# Refining a Nanobody Against an Integrase Arm-Type DNA-Binding Domain

The target is an integrase arm-type DNA-binding domain-containing protein from Rhodobacterales, and the stretch used here may be one domain of it. Such domains bind DNA, which fits a surface rich in positive charge. The binder is a nanobody of 113 residues. Structures and outcomes alike are computed by a model, and no experiment has confirmed any of them.

Target sequence: MPSLRLTRKSVDALPLTTAGQEFYRDDILRGFGVRVGTRSKVFFAEGQVDRQTKRVSIGRADVIAVDVARKRALGLLSAMAAGRDPSADRRALRS

Starting design: EVQLVESGGGVVQPGGSLRLSCVASRIDFSKHLMAWYRQTPGNQRDWLATILSSELKSYADSVKGRFTVSRDNAKNTVYLQMNSLRPEDTALYYCRDLYSKYWGQGTLVTVSS

Residues are numbered sequentially along each chain, so nanobody positions do not follow an antibody numbering scheme.

The starting design sits across a helical patch of the target, from Arg70 to Ala82, and a neighboring loop, Ile28 to Arg30. Its CDR2 lies along the helical side: Leu56 packs against the target's Arg70 and Leu74, Ser58 against Leu74, and Thr50 hydrogen-bonds to Ser78. Leu52 reaches across to Ile28 in the loop, while Leu33 of CDR1 rests on Leu29 and Leu74. In CDR3, Tyr99 holds Arg30, Leu98 meets Ser78, and Arg96 meets Ala81. Framework residues join in too: Tyr37 and Trp47 contact the helical patch, and Asp46 forms a salt bridge with Arg84.

Each design below changes the template, meaning the best design so far. A mutation is carried forward only if its design is predicted to beat the template.

## 1. Y99M

This mutation is in CDR3. In the template, Tyr99 packs on the target's Arg30 and uses its side chain to hydrogen-bond to that residue's backbone.

Logged Y99M. Predicted affinity for the target: much worsened. The template stays as it is. The model finds no reliable placement for Met99, so there are no new contacts to read. Methionine is hydrophobic but has neither an aromatic ring nor a hydroxyl, and losing the polar contact probably contributes.

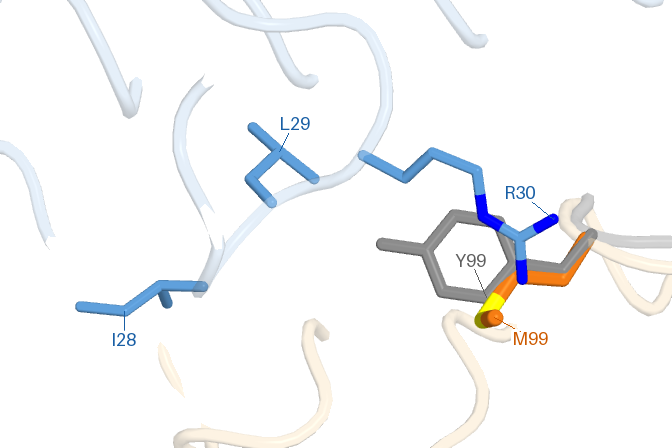
Close-up of Y99M laid onto the template's pose, with the old side chain in gray, the new one in orange and the target's Ile28, Leu29 and Arg30 in blue. Throughout, dashed lines are the polar contacts of just the one model drawn; the text follows the consensus of the predictions, so the two can differ.

## 2. K57I

Lys57 is in CDR2, where it makes only marginal contact with the target's Lys71 and Leu74. The mutation replaces a long, positively charged side chain with a hydrophobic one.

If K57I is tested, the prediction is that it should come out ahead of the template. It is carried forward, so Ile57 is now part of the template. Its contacts are as slight as before, so they do not explain the gain. One plausible inference is charge: lysine places a positive group near the target's own Lys71, and isoleucine removes that repulsion.

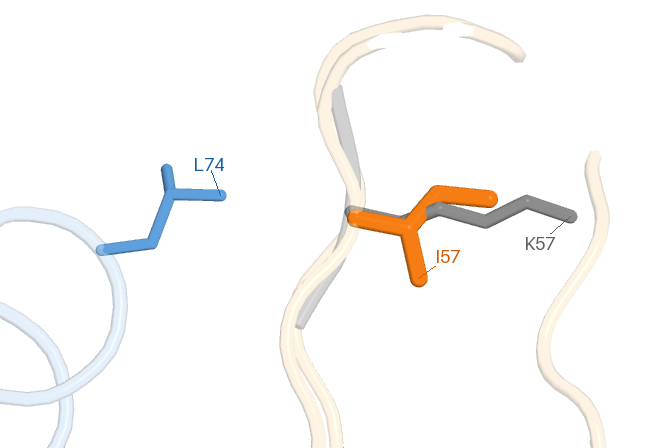
Close-up of K57I beside the target's Leu74.

## 3. Y99Q

The next design returns to Tyr99, still packed on Arg30 and hydrogen-bonded to its backbone. Glutamine keeps a polar side chain but has no aromatic ring.

Swapped into the template, the Y99Q change is predicted to impair binding to the target severely. It is not kept. Gln99 holds no stable contact with the target. Elsewhere, the side chain of Ser58 gains a hydrogen bond to the backbone of Lys71, but Leu52 loses its packing on Ile28. Polarity alone does not seem to replace what tyrosine offers here.

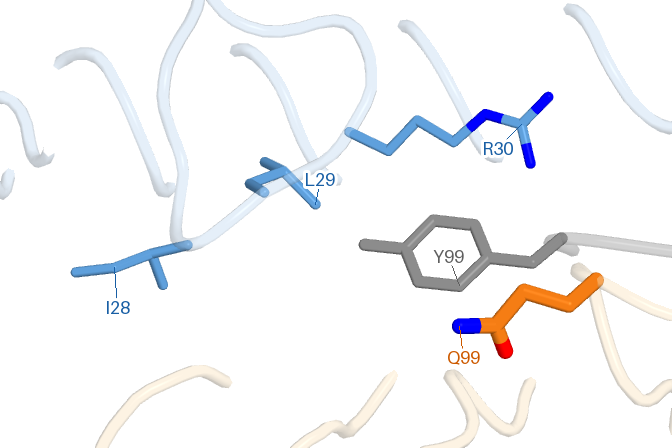
Close-up of Y99Q near the target's Ile28, Leu29 and Arg30.

## 4. Y99R

Here the same tyrosine, with the same two contacts to Arg30, gives way to a long, positively charged arginine.

Logged Y99R. Predicted affinity for the target: worsened. The template is unchanged. Arg99 now lies close to the target's Arg30, so two positive charges face each other. That repulsion, along with the loss of tyrosine's contacts, likely accounts for the drop.

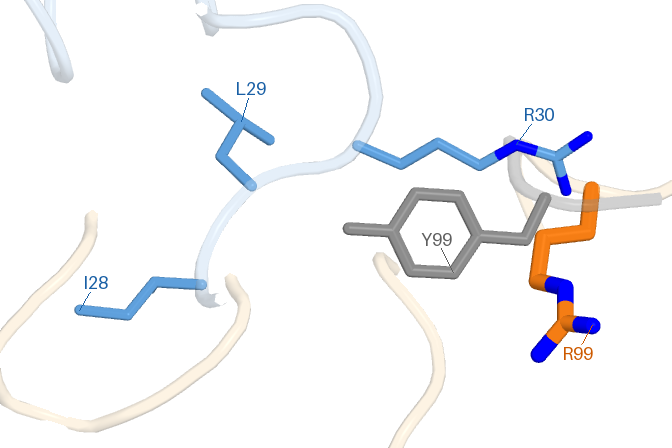
Close-up of Y99R near the target's Ile28, Leu29 and Arg30.

## 5. S58N

Ser58 is in CDR2 and packs on the target's Leu74. Asparagine is also polar and uncharged, but larger.

If S58N is tested, it is expected to come out far behind the template. It is set aside. The model does not settle on a dependable position for Asn58, so the contacts offer no explanation.

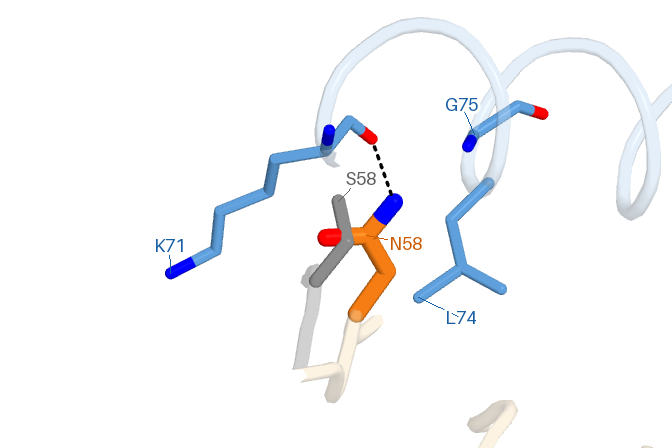
Close-up of S58N near the target's Lys71, Leu74 and Gly75.

## 6. E55W

Glu55, also in CDR2, only brushes the target's Lys71. The mutation exchanges its negative charge for a large aromatic ring.

Swapped into the template, the E55W change is not predicted to alter binding to the target noticeably. Without a gain, it is not carried forward. Trp55 does find a new partner, packing on Ile28. Perhaps that hydrophobic contact is offset by the loss of a negative charge near Lys71.

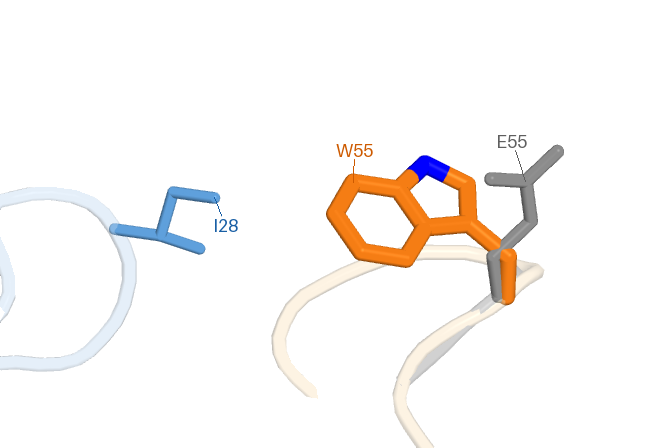
Close-up of E55W beside the target's Ile28.

## 7. L56D/I57D

Two neighbors in CDR2 change together. Leu56 packs on the target's Arg70, Lys71 and Leu74, while Ile57 makes light contact with Lys71 and Leu74. Both become aspartate, small and negatively charged.

Logged L56D/I57D. Predicted affinity for the target: worsened. The template keeps Leu56 and Ile57. Asp56 has no lasting contact, and Asp57 only grazes Lys71. Leu33 loses its packing on Leu29 and Leu74, and Leu52 shifts from Ile28 to Leu74, although the side chain of Ser58 gains a hydrogen bond to the backbone of Lys71. The negative charges might be expected to suit this basic surface, but they apparently do not make up for the lost hydrophobic packing. The pair cannot show which mutation costs more.

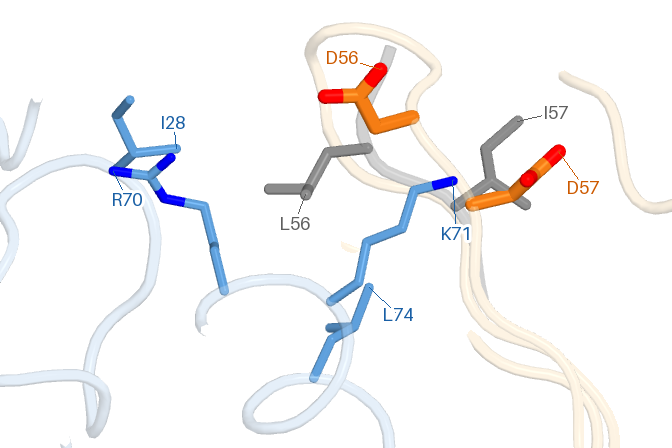
Close-up of L56D/I57D near the target's Ile28, Arg70, Lys71 and Leu74.

## 8. Y99F

This is the most conservative change yet at position 99. Phenylalanine keeps the aromatic ring of Tyr99 and drops only the hydroxyl, at a site where tyrosine both packs on Arg30 and hydrogen-bonds to its backbone.

If Y99F is tested, the prediction places it far behind the template. Tyr99 remains. Phe99 has no trustworthy modelled position, so its contacts cannot be compared. Since only the hydroxyl differs, its hydrogen bond is probably important.

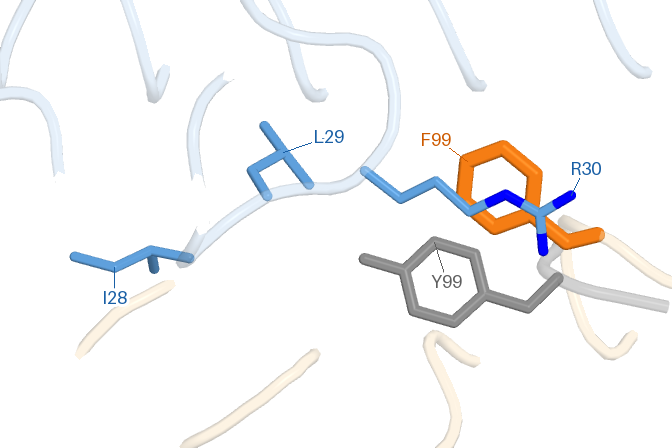
Close-up of Y99F near the target's Ile28, Leu29 and Arg30.

## 9. T50V/Y99F

The same phenylalanine now comes with a second mutation. Thr50, in CDR2, packs on the target's Leu74 and hydrogen-bonds to Ser78. Valine is similar in size but has no hydroxyl.

Swapped into the template, the T50V/Y99F change is predicted to weaken binding to the target greatly. Neither mutation is kept, and the model gives no secure placement for either new side chain. Y99F alone is already predicted to be very costly, so this design says little about T50V.

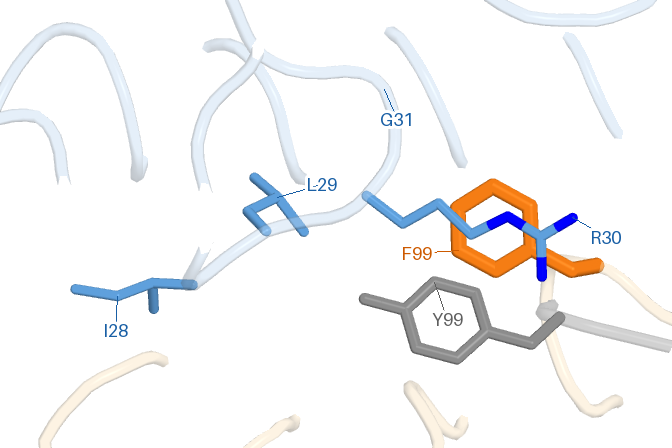
Close-up of Y99F in the T50V/Y99F design, near the target's Ile28, Leu29, Arg30 and Gly31.

## 10. T50I/L52F

Thr50 changes again, this time with Leu52, the CDR2 residue that packs on the target's Ile28. Isoleucine removes the threonine's hydroxyl, and phenylalanine puts a bulkier aromatic ring in place of leucine.

Logged T50I/L52F. Predicted affinity for the target: much worsened. The template is retained. Neither side chain can be placed with confidence. Isoleucine cannot make a side-chain hydrogen bond to Ser78, and phenylalanine may be too large, but the pair does not separate these effects.

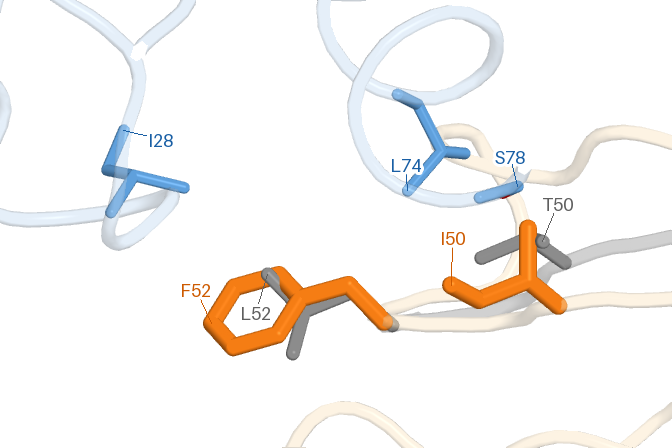
Close-up of T50I/L52F near the target's Ile28, Leu74 and Ser78.

## 11. L56I/I57P

Leu56, packed on Arg70, Lys71 and Leu74, becomes isoleucine. Beside it, Ile57, which lightly contacts Lys71 and Leu74, becomes proline.

If L56I/I57P is tested, it is predicted to come out well behind the template. Both positions stay as they were. The modelled interface is too uncertain to interpret. Isoleucine is as hydrophobic and about as large as leucine, so lost greasiness at position 56 is an unlikely cause, but the two effects remain entangled.

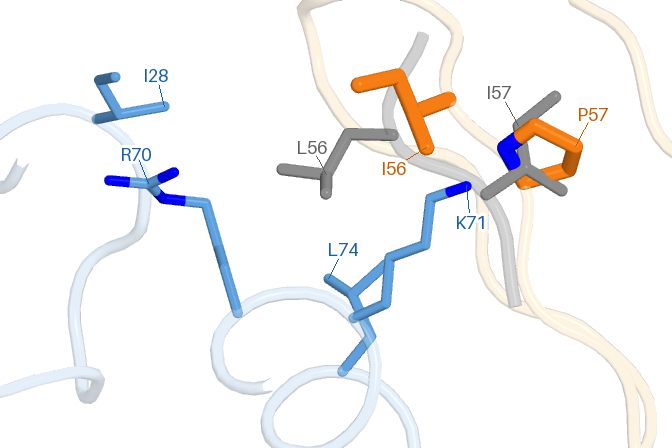
Close-up of L56I/I57P laid onto the template's pose, near the target's Ile28, Arg70, Lys71 and Leu74.

## 12. S58I

Position 58 changes once more. Ser58 packs on Leu74, and isoleucine offers a larger, fully hydrophobic side chain.

Swapped into the template, the S58I change is predicted to boost binding to the target. It is carried forward. Ile58 packs on both Lys71 and Leu74, and Leu98 gains contact with Ala81. There are losses as well: Tyr37 gives up its hydrogen bond to the backbone of Ser78 and its packing on Ala82, and Trp47 leaves Gly75. The larger hydrophobic surface against Leu74 probably helps.

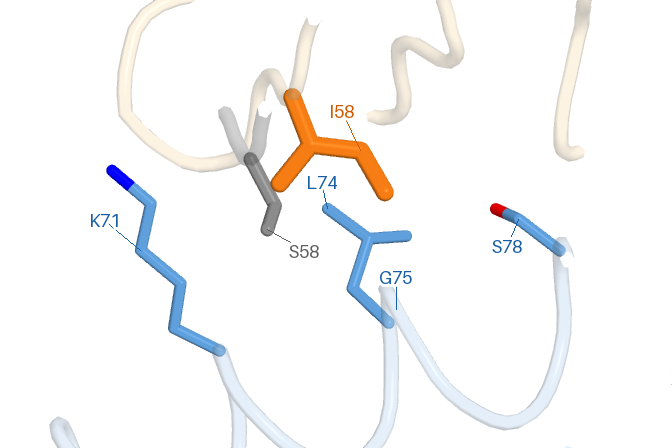
Close-up of S58I near the target's Lys71, Leu74, Gly75 and Ser78.

## 13. K101D

Lys101, toward the end of CDR3, has only a fleeting contact with the target's Gln48. Aspartate reverses its charge and shortens the side chain.

Logged K101D. Predicted affinity for the target: improved. Asp101 joins the template. It has no stable contact of its own. Leu56 gains packing on Lys71 while Ile58 loses it, so the contacts do not account for the gain. Swapping a positive charge for a negative one may simply suit a target rich in arginine and lysine.

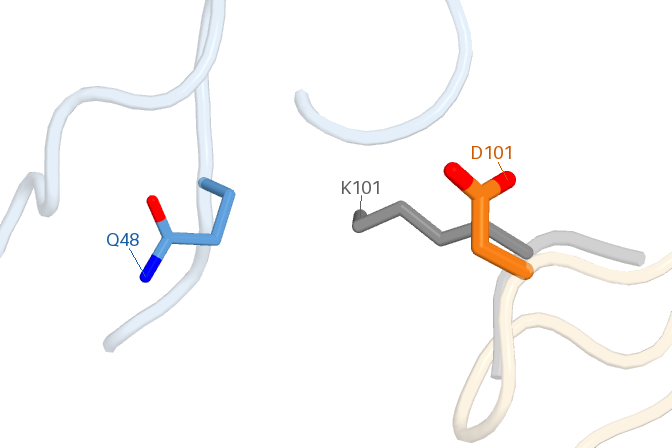
Close-up of K101D beside the target's Gln48.

## 14. S54K

Ser54 is in CDR2 but has no stable contact with the target. Lysine makes the side chain longer and positively charged.

If S54K is tested, it should come out about level with the template, according to the prediction. It is not carried forward. Lys54 also finds no target partner, which fits the lack of a clear effect.

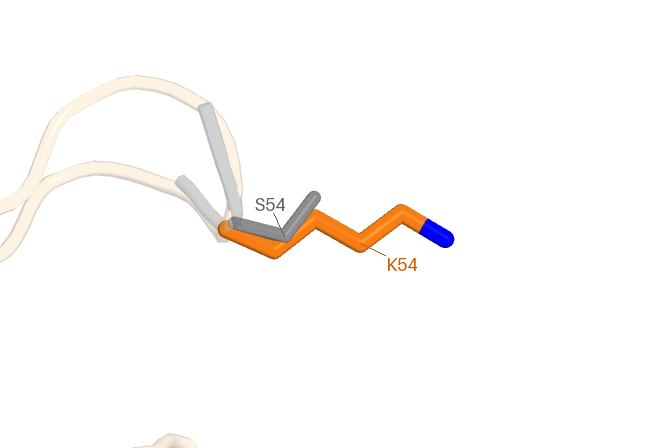
Close-up of S54K, with no target residue close enough to be drawn.

## 15. S54K/I58E

The same lysine now appears with a change at position 58. Ile58 currently packs on Leu74, and glutamate replaces it with a negatively charged side chain.

Swapped into the template, the S54K/I58E change is predicted to strengthen binding to the target. Both mutations are carried forward. Glu58 forms a salt bridge with Lys71 and packs on Leu74, Gly75 and Ser78, while Lys54 still touches nothing. The side chain of Tyr37 gains a hydrogen bond to the backbone of Ala81, and Trp47 packs on Ala82, though Arg96 loses its own hydrogen bond to the backbone of Ala81. Because S54K alone is roughly neutral, the gain more likely comes from I58E, whose charge complements Lys71. A contribution from the combination remains possible.

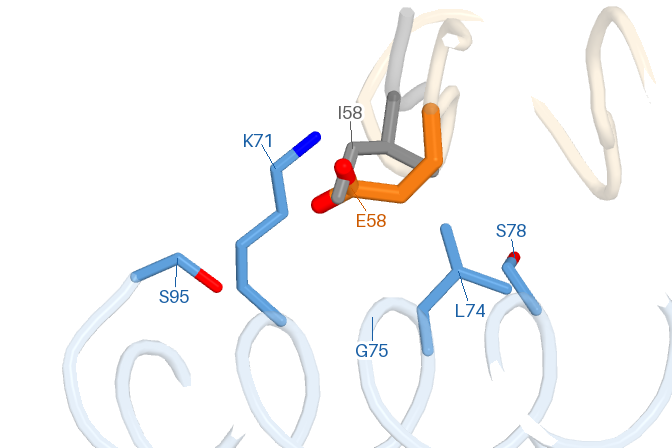
Close-up of I58E in the S54K/I58E design, near the target's Lys71, Leu74, Gly75, Ser78 and Ser95.

## 16. L52Y

Leu52 now packs on both Ile28 and Leu29 in the target's loop. Tyrosine is larger and adds a polar hydroxyl.

Logged L52Y. Predicted affinity for the target: much worsened. Leu52 stays. No credible position emerges for Tyr52, so the cause is uncertain, but the extra bulk may not fit against this loop.

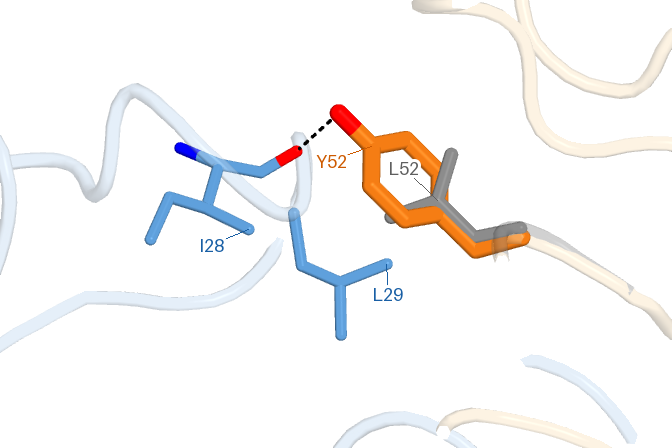
Close-up of L52Y near the target's Ile28 and Leu29.

## 17. Y99L

Tyr99 still packs on Arg30 and hydrogen-bonds to its backbone. Leucine is hydrophobic, with no ring and no hydroxyl.

If Y99L is tested, it is predicted to come out behind the template. It is not adopted. Leu99 keeps the packing on Arg30 but not the hydrogen bond, which suggests that packing alone is not enough here.

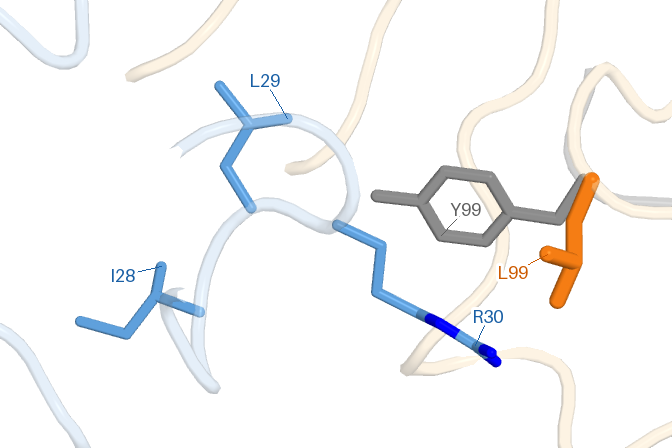
Close-up of Y99L near the target's Ile28, Leu29 and Arg30.

## The final design

The overall best is the template from the S54K/I58E design. Relative to the start it carries S54K, K57I, S58E and K101D, and its predicted affinity is far better.

Final design: EVQLVESGGGVVQPGGSLRLSCVASRIDFSKHLMAWYRQTPGNQRDWLATILSKELIEYADSVKGRFTVSRDNAKNTVYLQMNSLRPEDTALYYCRDLYSDYWGQGTLVTVSS

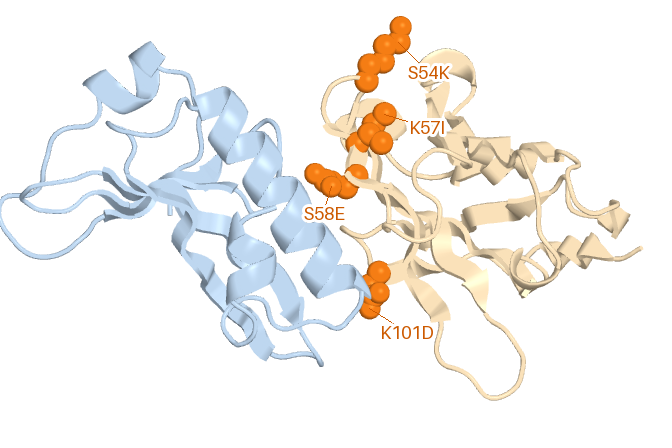
The whole final complex, with the target in pale blue, the binder in pale orange and the side chains that differ from the start as orange spheres.

## What this target wants from a binder

The predictions favor a tyrosine at position 99, where it packs on the target's Arg30 and hydrogen-bonds to its backbone. All five single replacements there are predicted to be worse, including phenylalanine, which lacks only the hydroxyl, and arginine, which brings like charge to Arg30.

Position 58 faces Lys71 and Leu74. Isoleucine is predicted to improve on serine, and glutamate, tested together with S54K, to improve further by pairing with Lys71 while still packing on Leu74. Asparagine fares badly, so polarity alone is no guide.

At position 52, the predictions favor leucine against Ile28 and Leu29. Tyrosine is predicted to be much worse, and phenylalanine fails in a pair that leaves its own share unclear. Leu56 and Thr50 also look worth keeping for their contacts with the helical patch, but they change only in pairs, so that advice is tentative.

Charge is the broader theme. Removing lysine at position 57 and replacing it with aspartate at position 101 are both predicted to help, despite little direct contact. Negative charge is not welcome everywhere, though: the aspartates at positions 56 and 57 together are predicted to hurt. The predictions favor keeping the hydrophobic core, placing acidic groups where they can meet a basic residue without giving up packing, and avoiding added positive charge near Arg30 and Lys71.